# Side-chain swaps in a minibinder against a bacterial NRDE family protein

Target, a bacterial NRDE family protein: MCLLLLAVDVMPQRPLLMLGNRDEFHARASAPATAWSDLPGVIGGRDLEAGGSWLALHASGRMAAVTNIRLLNVQRGAVSRGALVRDFLAGEISAADYVAALLRRIGDFAPFNLVVADRGEAWCLESPRARAQRLLPGVHLVSNGPLDAPWPKMQRLRRNFEAAAAAQADDAALLDLLADENHPDDAALPDTGVGLERERFLSPIFIRGDAYGTRASTLAWRAADGSTGLIERRFGPGGVALR

Starting binder: MSVLDEIAEFLPPGDSYLVAPVVDGFVRFDFERDGVRRVLFVPLEELARFFDVSPVREDDGRPYVLVRRRR

Co-folded model of the target and the binder:
């Protein structure tokens, strides 16, 4: 359950940039973003229950992120969706070949969106439609529904990011875009079958709740000089910033 | 602020070196301040263009470099 913005060739000197919120139950164990002991070139937060990740990068500039699909009565898959991120970053397979191979195995997983980027291209796989597409230069958004769906939080994050990019916003200002708690009007909410009360609760970019909410806000990038980086802000129950 | 500017700001004062691990030809920097974690990888050759960087050394099989500002 997350919101992801991918910027391809938008930011000066950063050919690839991700902004994302991981929304999850506060009781679900997670590790802070750090280099992974089992894959030392990989950085990202870890899901300690499933052993995978929702957003990570490799030092070489490969990046991956996964979102869940919002549906009523979602069945657990045979394989954790977080493994999709880990497996891409553990190898050297191209983004195009990875998503093409994965199309034959989407039934192993609960429904997902996957974004993978190698050094040349970025691709999105939407498992409900069995659709893989290359992500062209520009701003792309995915949450718990279709790629670039007209969900209010996705439209709002797109507008605010484009304004921030034009203003040459720094990293802190980019991360602040993910702190937006605006609730859209009920008429604008998506209908994913979970009911209006839940659509309202899940509608902000930043979700504040005691049992469930935004757990991590992440900025990740590949720079033109070959450097990479990741910044994470962590949150606990009630949206309280963690150390 | 650029990655290089941030690294420069993190470096110890004077002629002291920062010890940084090396992974597959990338130098890793880990910063944490006020609950915000920042992890950077910089290619060793790119880092050496802007900073004074030692040859790769090992401590107990773990490669590292020493980094400081150039004059």
């Amino acid at each position: 359950m997350c919101l992801l913005l991918l910027a391809v060739d938008v930011m000066p000197q950063r050919p690839l940039l991700m902004l994302g919120n991981r929304d999850e139950f506060h009781a679900r164990a997670s590790a802070p973003a750090t280099a992974w002991s089992d894959l030392p070139g990989v950085i990202g937060g870890r899901d300690l229950e499933a052993g995978g990740s929702w957003l990570a990068l490799h030092a070489s500039g490969r990046m991956a992120a996964v979102t869940n699909i919002r549906l009523l009565n979602v069945q657990r898959g045979a394989v954790s969706r977080g493994a999709l991120v880990r497996d891409f970053l553990a190898g050297e397979i191209s983004a195009a070949d990875y998503v093409a191979a994965l199309l034959r195995r989407i039934g192993d997983f609960a429904p997902f969106n996957l974004v993978v980027a190698d050094r040349g291209e970025a691709w999105c796989l939407e498992s409900p439609r069995a659709r893989a597409q290359r992500l062209l230069p520009g701003v792309h958004l995915v949450s718990n529904g279709p790629l670039d769906a007209p969900w209010p939080k996705m439209q709002r994050l797109r507008r605010n990011f484009e304004a921030a990019a034009a203003a040459q916003a720094d990293d802190a200002a980019l991360l602040d875009l993910l702190a937006d708690e605006n609730h859209p009007d009920d008429a604008a909410l998506p209908d994913t079958g979970v009911g209006l009360e839940r659509e309202r609760f899940l509608s902000p970019i930043f979700i504040r709740g005691d049992a469930y909410g935004t757990r991590a806000s992440t900025l990740a990038w590949r720079a033109a000089d070959g450097s990479t980086g990741l910044i994470e802000r962590r949150f606990g129950p009630g949206g309280v910033a963690l150390r | 602020m650029s990655v290089l500017d941030e690294i420069a700001e993190f470096l110890p004062p004077g002629d002291s070196y920062l010890v940084a691990p090396v992974v597959d030809g990338f130098v890793r920097f880990d910063f944490e301040r006020d609950g915000v974690r920042r992890v950077l990888f910089v290619p060793l050759e790119e880092l050496a263009r802007f900073f004074d960087v030692s040859p790769v050394r090992e401590d107990d099989g773990r490669p590292y470099v020493l980094v400081r500002r150039r004059r």

All structures and changes in binding described here were predicted by computation, not measured.

1. My guess from the prediction was that Glu32 to Ala with Arg37 to Gln weakened binding. The binder's Arg37 had hydrogen-bonded to the backbone of target Ala33. Gln rested on target Pro32 and kept the main-chain pairing with target Glu232, but lost that bond, the likelier cost since Glu32 had only grazed target Arg243. The starting design remained the template, the best design so far.

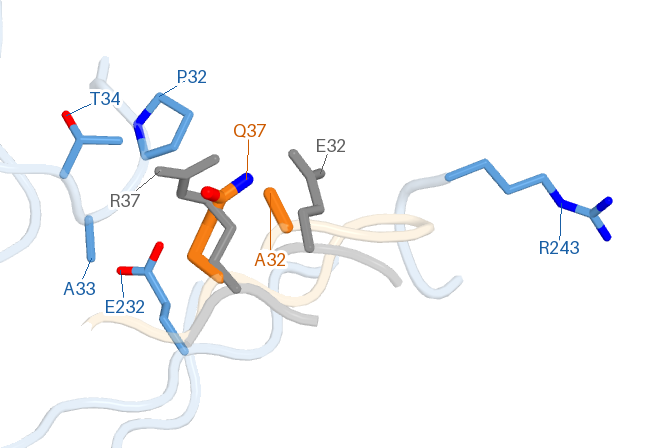
Arg37 to Gln and Glu32 to Ala near target Pro32, Ala33, Glu232 and Arg243, with old side chains gray, new ones orange and target residues blue. Here and below, any dashes link polar atoms that lie close in one sampled model; some don't hold up in repeat predictions, and the text doesn't count them.

2. The takeaway for Phe26 to Met with Val39 to Leu was that predicted binding improved. On the binder's third strand, Leu39 kept valine's contacts with target Ile43 and Leu230 and also reached Ala33 and Thr34. Met26 held target Ala59 but gave up Ser60. I suspected fuller packing by leucine, though the swaps were not separated. Both entered the template.

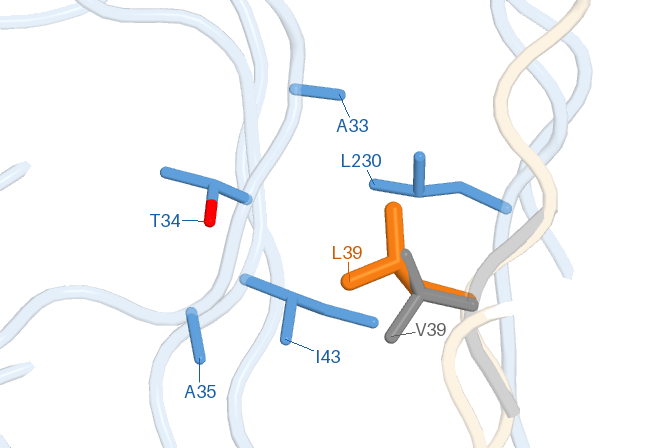
Val39 to Leu beside target Ala33, Thr34, Ile43 and Leu230.

3. As a variant of the template, Asp24 to Asn with Val36 to Ile was predicted to bind about equally well. Asn24, in a binder loop, just brushed target His58, and Ile36 lay against target Arg233 as valine had. Neither added much contact, and neither was kept.

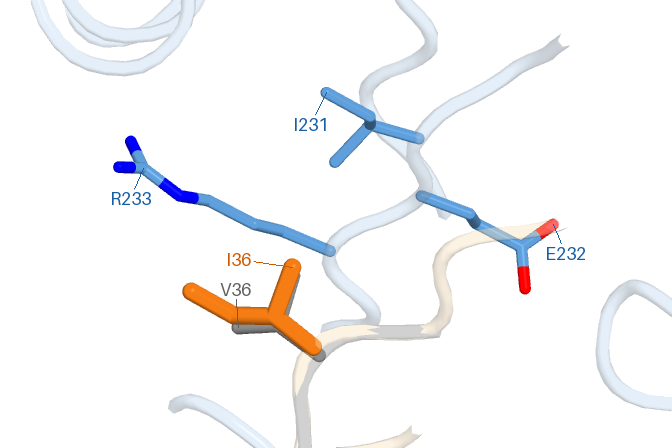
Val36 to Ile beside target Ile231, Glu232 and Arg233.

4. Val36 to Ala with Leu40 to Glu, I gathered from the model, weakened binding. Ala36 was too short to pack properly on target Arg233. Glu40 stayed on target Trp221, reached Gly229 and hydrogen-bonded to Ser227, but put a charge where a hydrophobic side chain had been. Either change could have outweighed the new bond, and both were dropped.

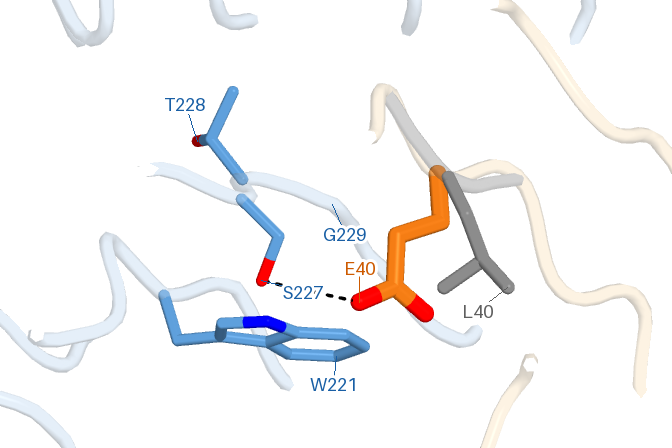
Leu40 to Glu among target Trp221, Ser227 and Gly229.

5. The upshot of Leu39 to Tyr with Val42 to Thr was that predicted binding deteriorated sharply. Tyr39 kept leucine's contacts and hydrogen-bonded to the backbone of target Ala33, while the binder's Arg37 lost its own bond there. Position 42 hardly met target Ser227 either way, so I suspected that the bulky, polar ring disturbed the fit. The template stood.

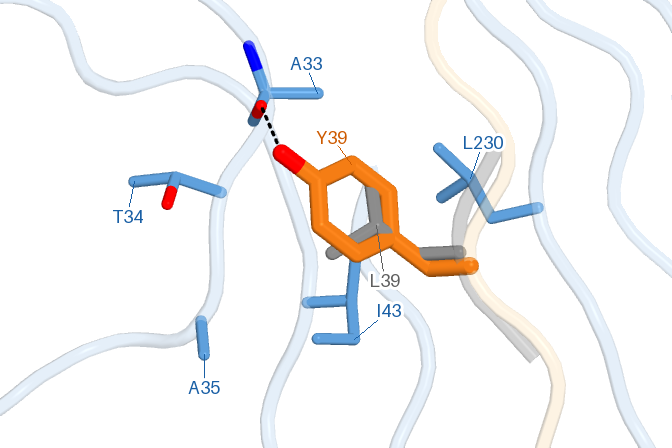
Leu39 to Tyr beside target Ala33, Thr34 and Ile43.

6. Set against the template, Asp24 to Phe with Leu40 to Tyr was a stronger predicted binder. Asp24 had made no lasting contact, whereas Phe lay against target Pro40, Gly41 and His58. Tyr40 kept leucine's partner, target Trp221, now offering it an aromatic ring. Either ring could have helped by burying more surface, and both were carried forward.

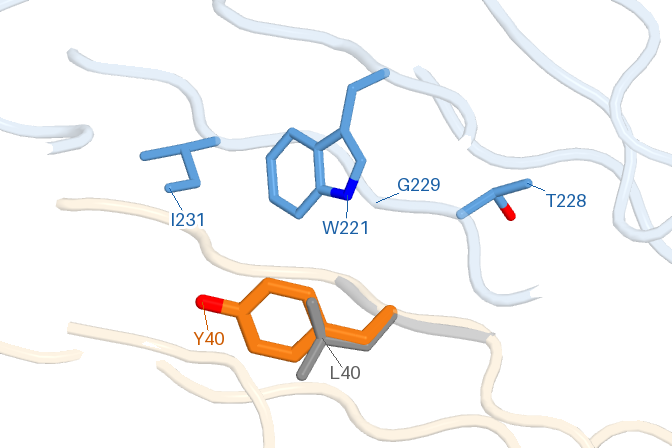
Leu40 to Tyr beside target Trp221, Gly229 and Ile231.

7. My reading of the prediction was that Val36 to Ile with Glu46 to Val left binding essentially unchanged. Ile36 again sat on target Arg233. Val46, in the binder's second helix, kept contact with target Asp225 while removing a nearby like charge. That relief brought no evident gain, and the template stayed.

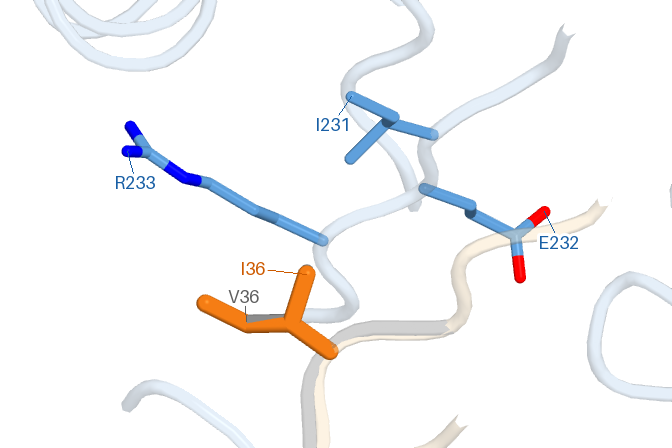
Val36 to Ile near target Glu232 and Arg233.

8. For Arg37 to Tyr with Phe41 to Leu, the message was that modelled binding deteriorated. Tyr37 lay on target Pro32 and Arg234 but lacked arginine's hydrogen bond to Ala33. The smaller Leu41 retained target Ile43 and Ala59 and leaned on Thr228, but lost Gly41 and Leu57. Both losses were plausible causes, and neither swap was kept.

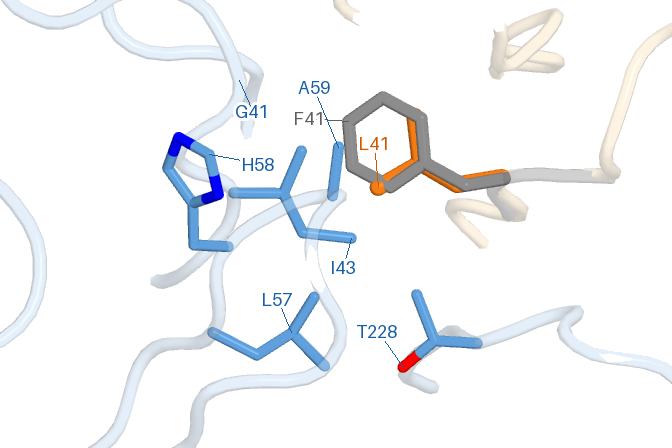
Phe41 to Leu among target Gly41, Ile43, Leu57, Ala59 and Thr228.

9. As a variant of the template, Phe24 to Tyr with Leu39 to Arg was predicted to be a far weaker binder. The complex could not be placed reliably, so there were no new contacts to read. I inferred that a long, charged side chain suited leucine's snug site by target Ala33 and Ile43 poorly, though Tyr24 could not be cleared. Both were discarded.

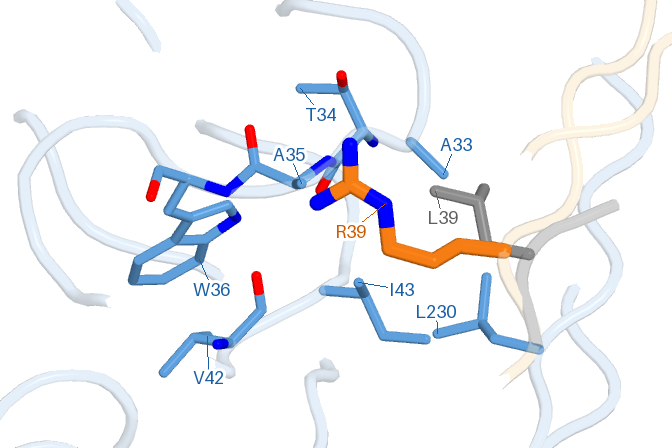
Leu39 to Arg, laid onto the template's pose, near target Ala33, Thr34, Ile43 and Leu230.

10. My guess, going by the model, was that Met26 to Leu with Val36 to Ile left binding much as it was. Leu26, on the binder's second strand, covered target Ala59 as methionine had, and Ile36 stayed on target Arg233. These looked like interchangeable hydrophobic groups, and the template was retained.

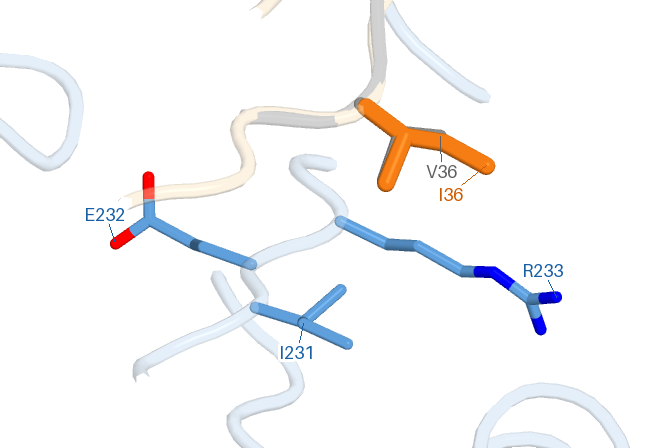
Val36 to Ile alongside target Ile231 and Arg233.

11. The takeaway for Val36 to Ile with Tyr64 to Met was that predicted binding held steady. The binder's position 64 had no stable contact with the target before or after, and isoleucine's extra carbon again found no partner beyond target Arg233. Neither swap was adopted.

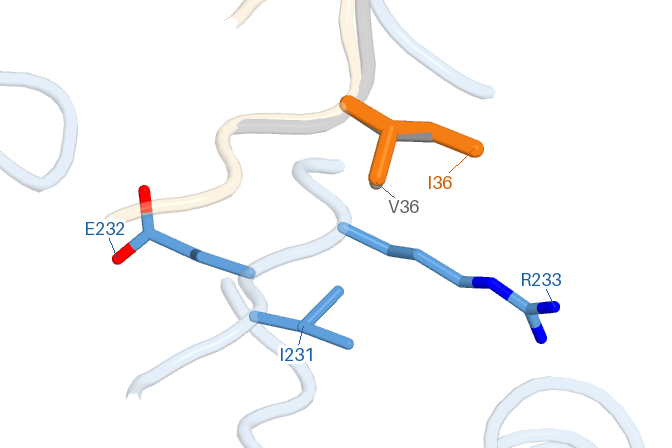
Val36 to Ile with target residues Ile231 to Arg233.

12. Compared with the template, Asp34 to Ala with Arg37 to Phe was a weaker binder in the prediction. The binder's loop position 34 only skimmed target Leu242 and Arg243 in either form. Phe37 rested on target Pro32 and Arg234, but its ring could not replace the hydrogen bond to Ala33, which was probably the cost. The template stood.

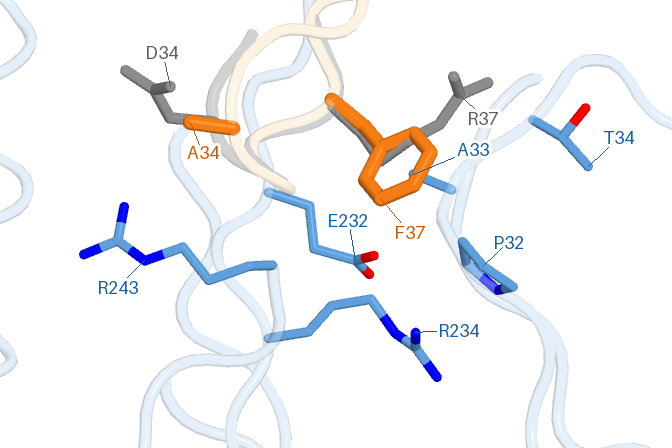
Arg37 to Phe and Asp34 to Ala near target Pro32, Ala33, Arg234 and Arg243.

13. I took the prediction for Phe24 to Tyr with Leu39 to His to mean greatly weakened binding. Tyr24 lost target Pro40 and His39 lost target Thr34. Like tyrosine earlier, His39 bonded to the backbone of target Ala33 while the binder's Arg37 let go of it. That recurrence pointed to position 39, without proving it. Neither swap was kept.

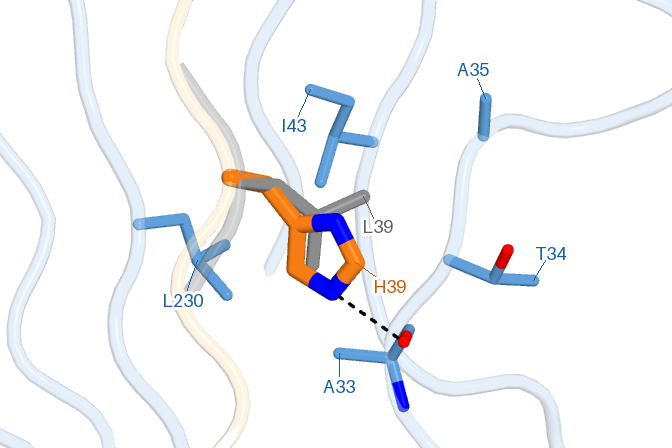
Leu39 to His beside target Ala33, Thr34 and Ile43.

14. With Phe24 to Leu and Tyr40 to Phe, the upshot was that computed binding held steady. Phe40 still lay on target Trp221, so the hydroxyl seemed dispensable. Leu24 lost target Pro40 and Gly41 and scarcely reached His58, while the binder's Phe41 gained target Thr228. This hinted that the ring at 40 mattered more than the one at 24, unless the changes offset each other. The template stayed.

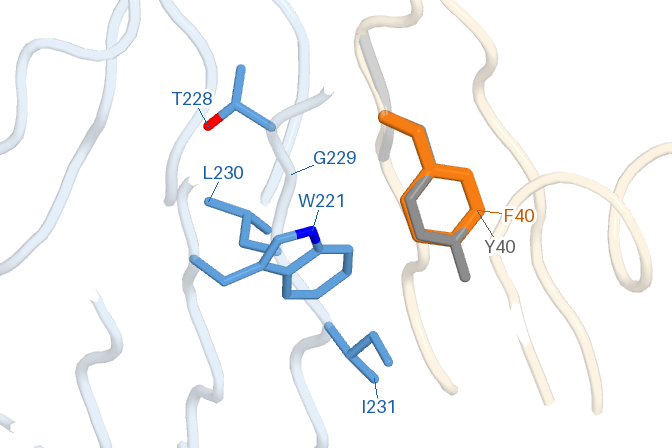
Tyr40 to Phe beside target Trp221, Gly229 and Ile231.

15. As a variant of the template, Glu32 to Arg with Leu39 to Met was expected to bind more weakly. In this template the binder's Glu32 formed a salt bridge with target Arg234, which Arg32 abolished. Met39 kept leucine's contacts and added target Ala35. The charge reversal was the readier explanation, though methionine was not tested alone. Both were dropped.

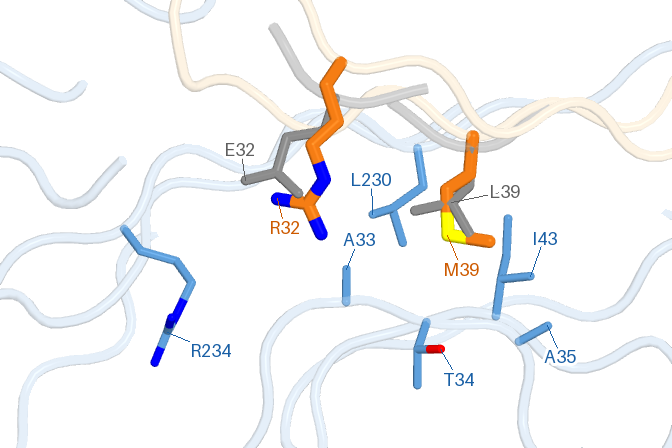
Leu39 to Met and Glu32 to Arg near target Ala33, Ala35, Ile43 and Arg234.

16. My reading of the model was that Arg37 to Met with Val42 to Ala weakened binding. Met37 kept the main-chain pairing with target Glu232 but lost both Pro32 and the hydrogen bond to Ala33. Position 42 stayed marginal at target Ser227, so losing arginine again seemed the likelier cause. Neither swap was adopted.

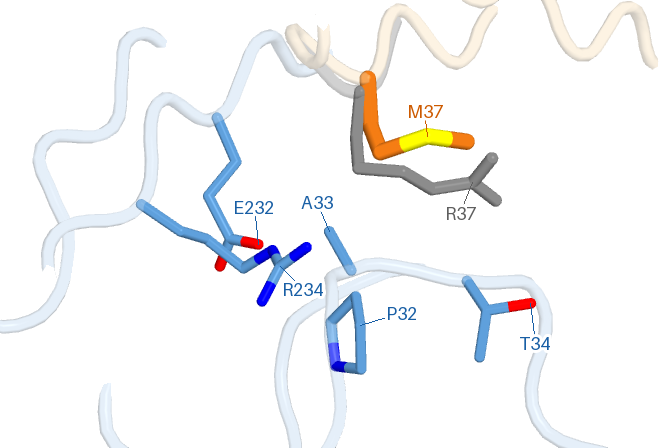
Arg37 to Met near target Pro32, Ala33 and Glu232.

The best design was variant 6, carrying Asp24 to Phe, Phe26 to Met, Val39 to Leu and Leu40 to Tyr. It was predicted to bind far better than the start, with a confidently modelled interface.

Final binder: MSVLDEIAEFLPPGDSYLVAPVVFGMVRFDFERDGVRRLYFVPLEELARFFDVSPVREDDGRPYVLVRRRR

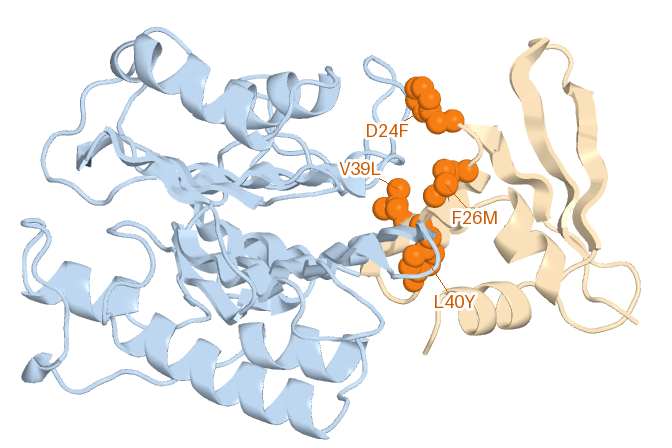
The whole final complex, with the target pale blue, the binder pale orange and side chains that differ from the start as orange spheres.

The predictions favored a binder whose third strand paired with the target's, binder residues 37, 39 and 41 bonding through the main chain to target Glu232, Leu230 and Thr228. Because swaps came in pairs, the side-chain preferences were inferences. Along that strand they were Val or Ile at 36 against target Arg233, Arg at 37 bonding to target Ala33, Leu at 39 by target Ala33 and Ile43, an aromatic ring at 40 on target Trp221, and Phe at 41 reaching target Leu57 and Ala59. Elsewhere on the binder, Phe or Leu served at 24, Met or Leu at 26, and Glu at 32 facing target Arg234.

Above all, the predictions argued against polar rings or a positive charge at 39, and against replacing Arg37, which was accompanied by weaker modelled binding every time. More tentatively, they disfavored shrinking 36 or 41, putting an acid at 40 and reversing the charge at 32.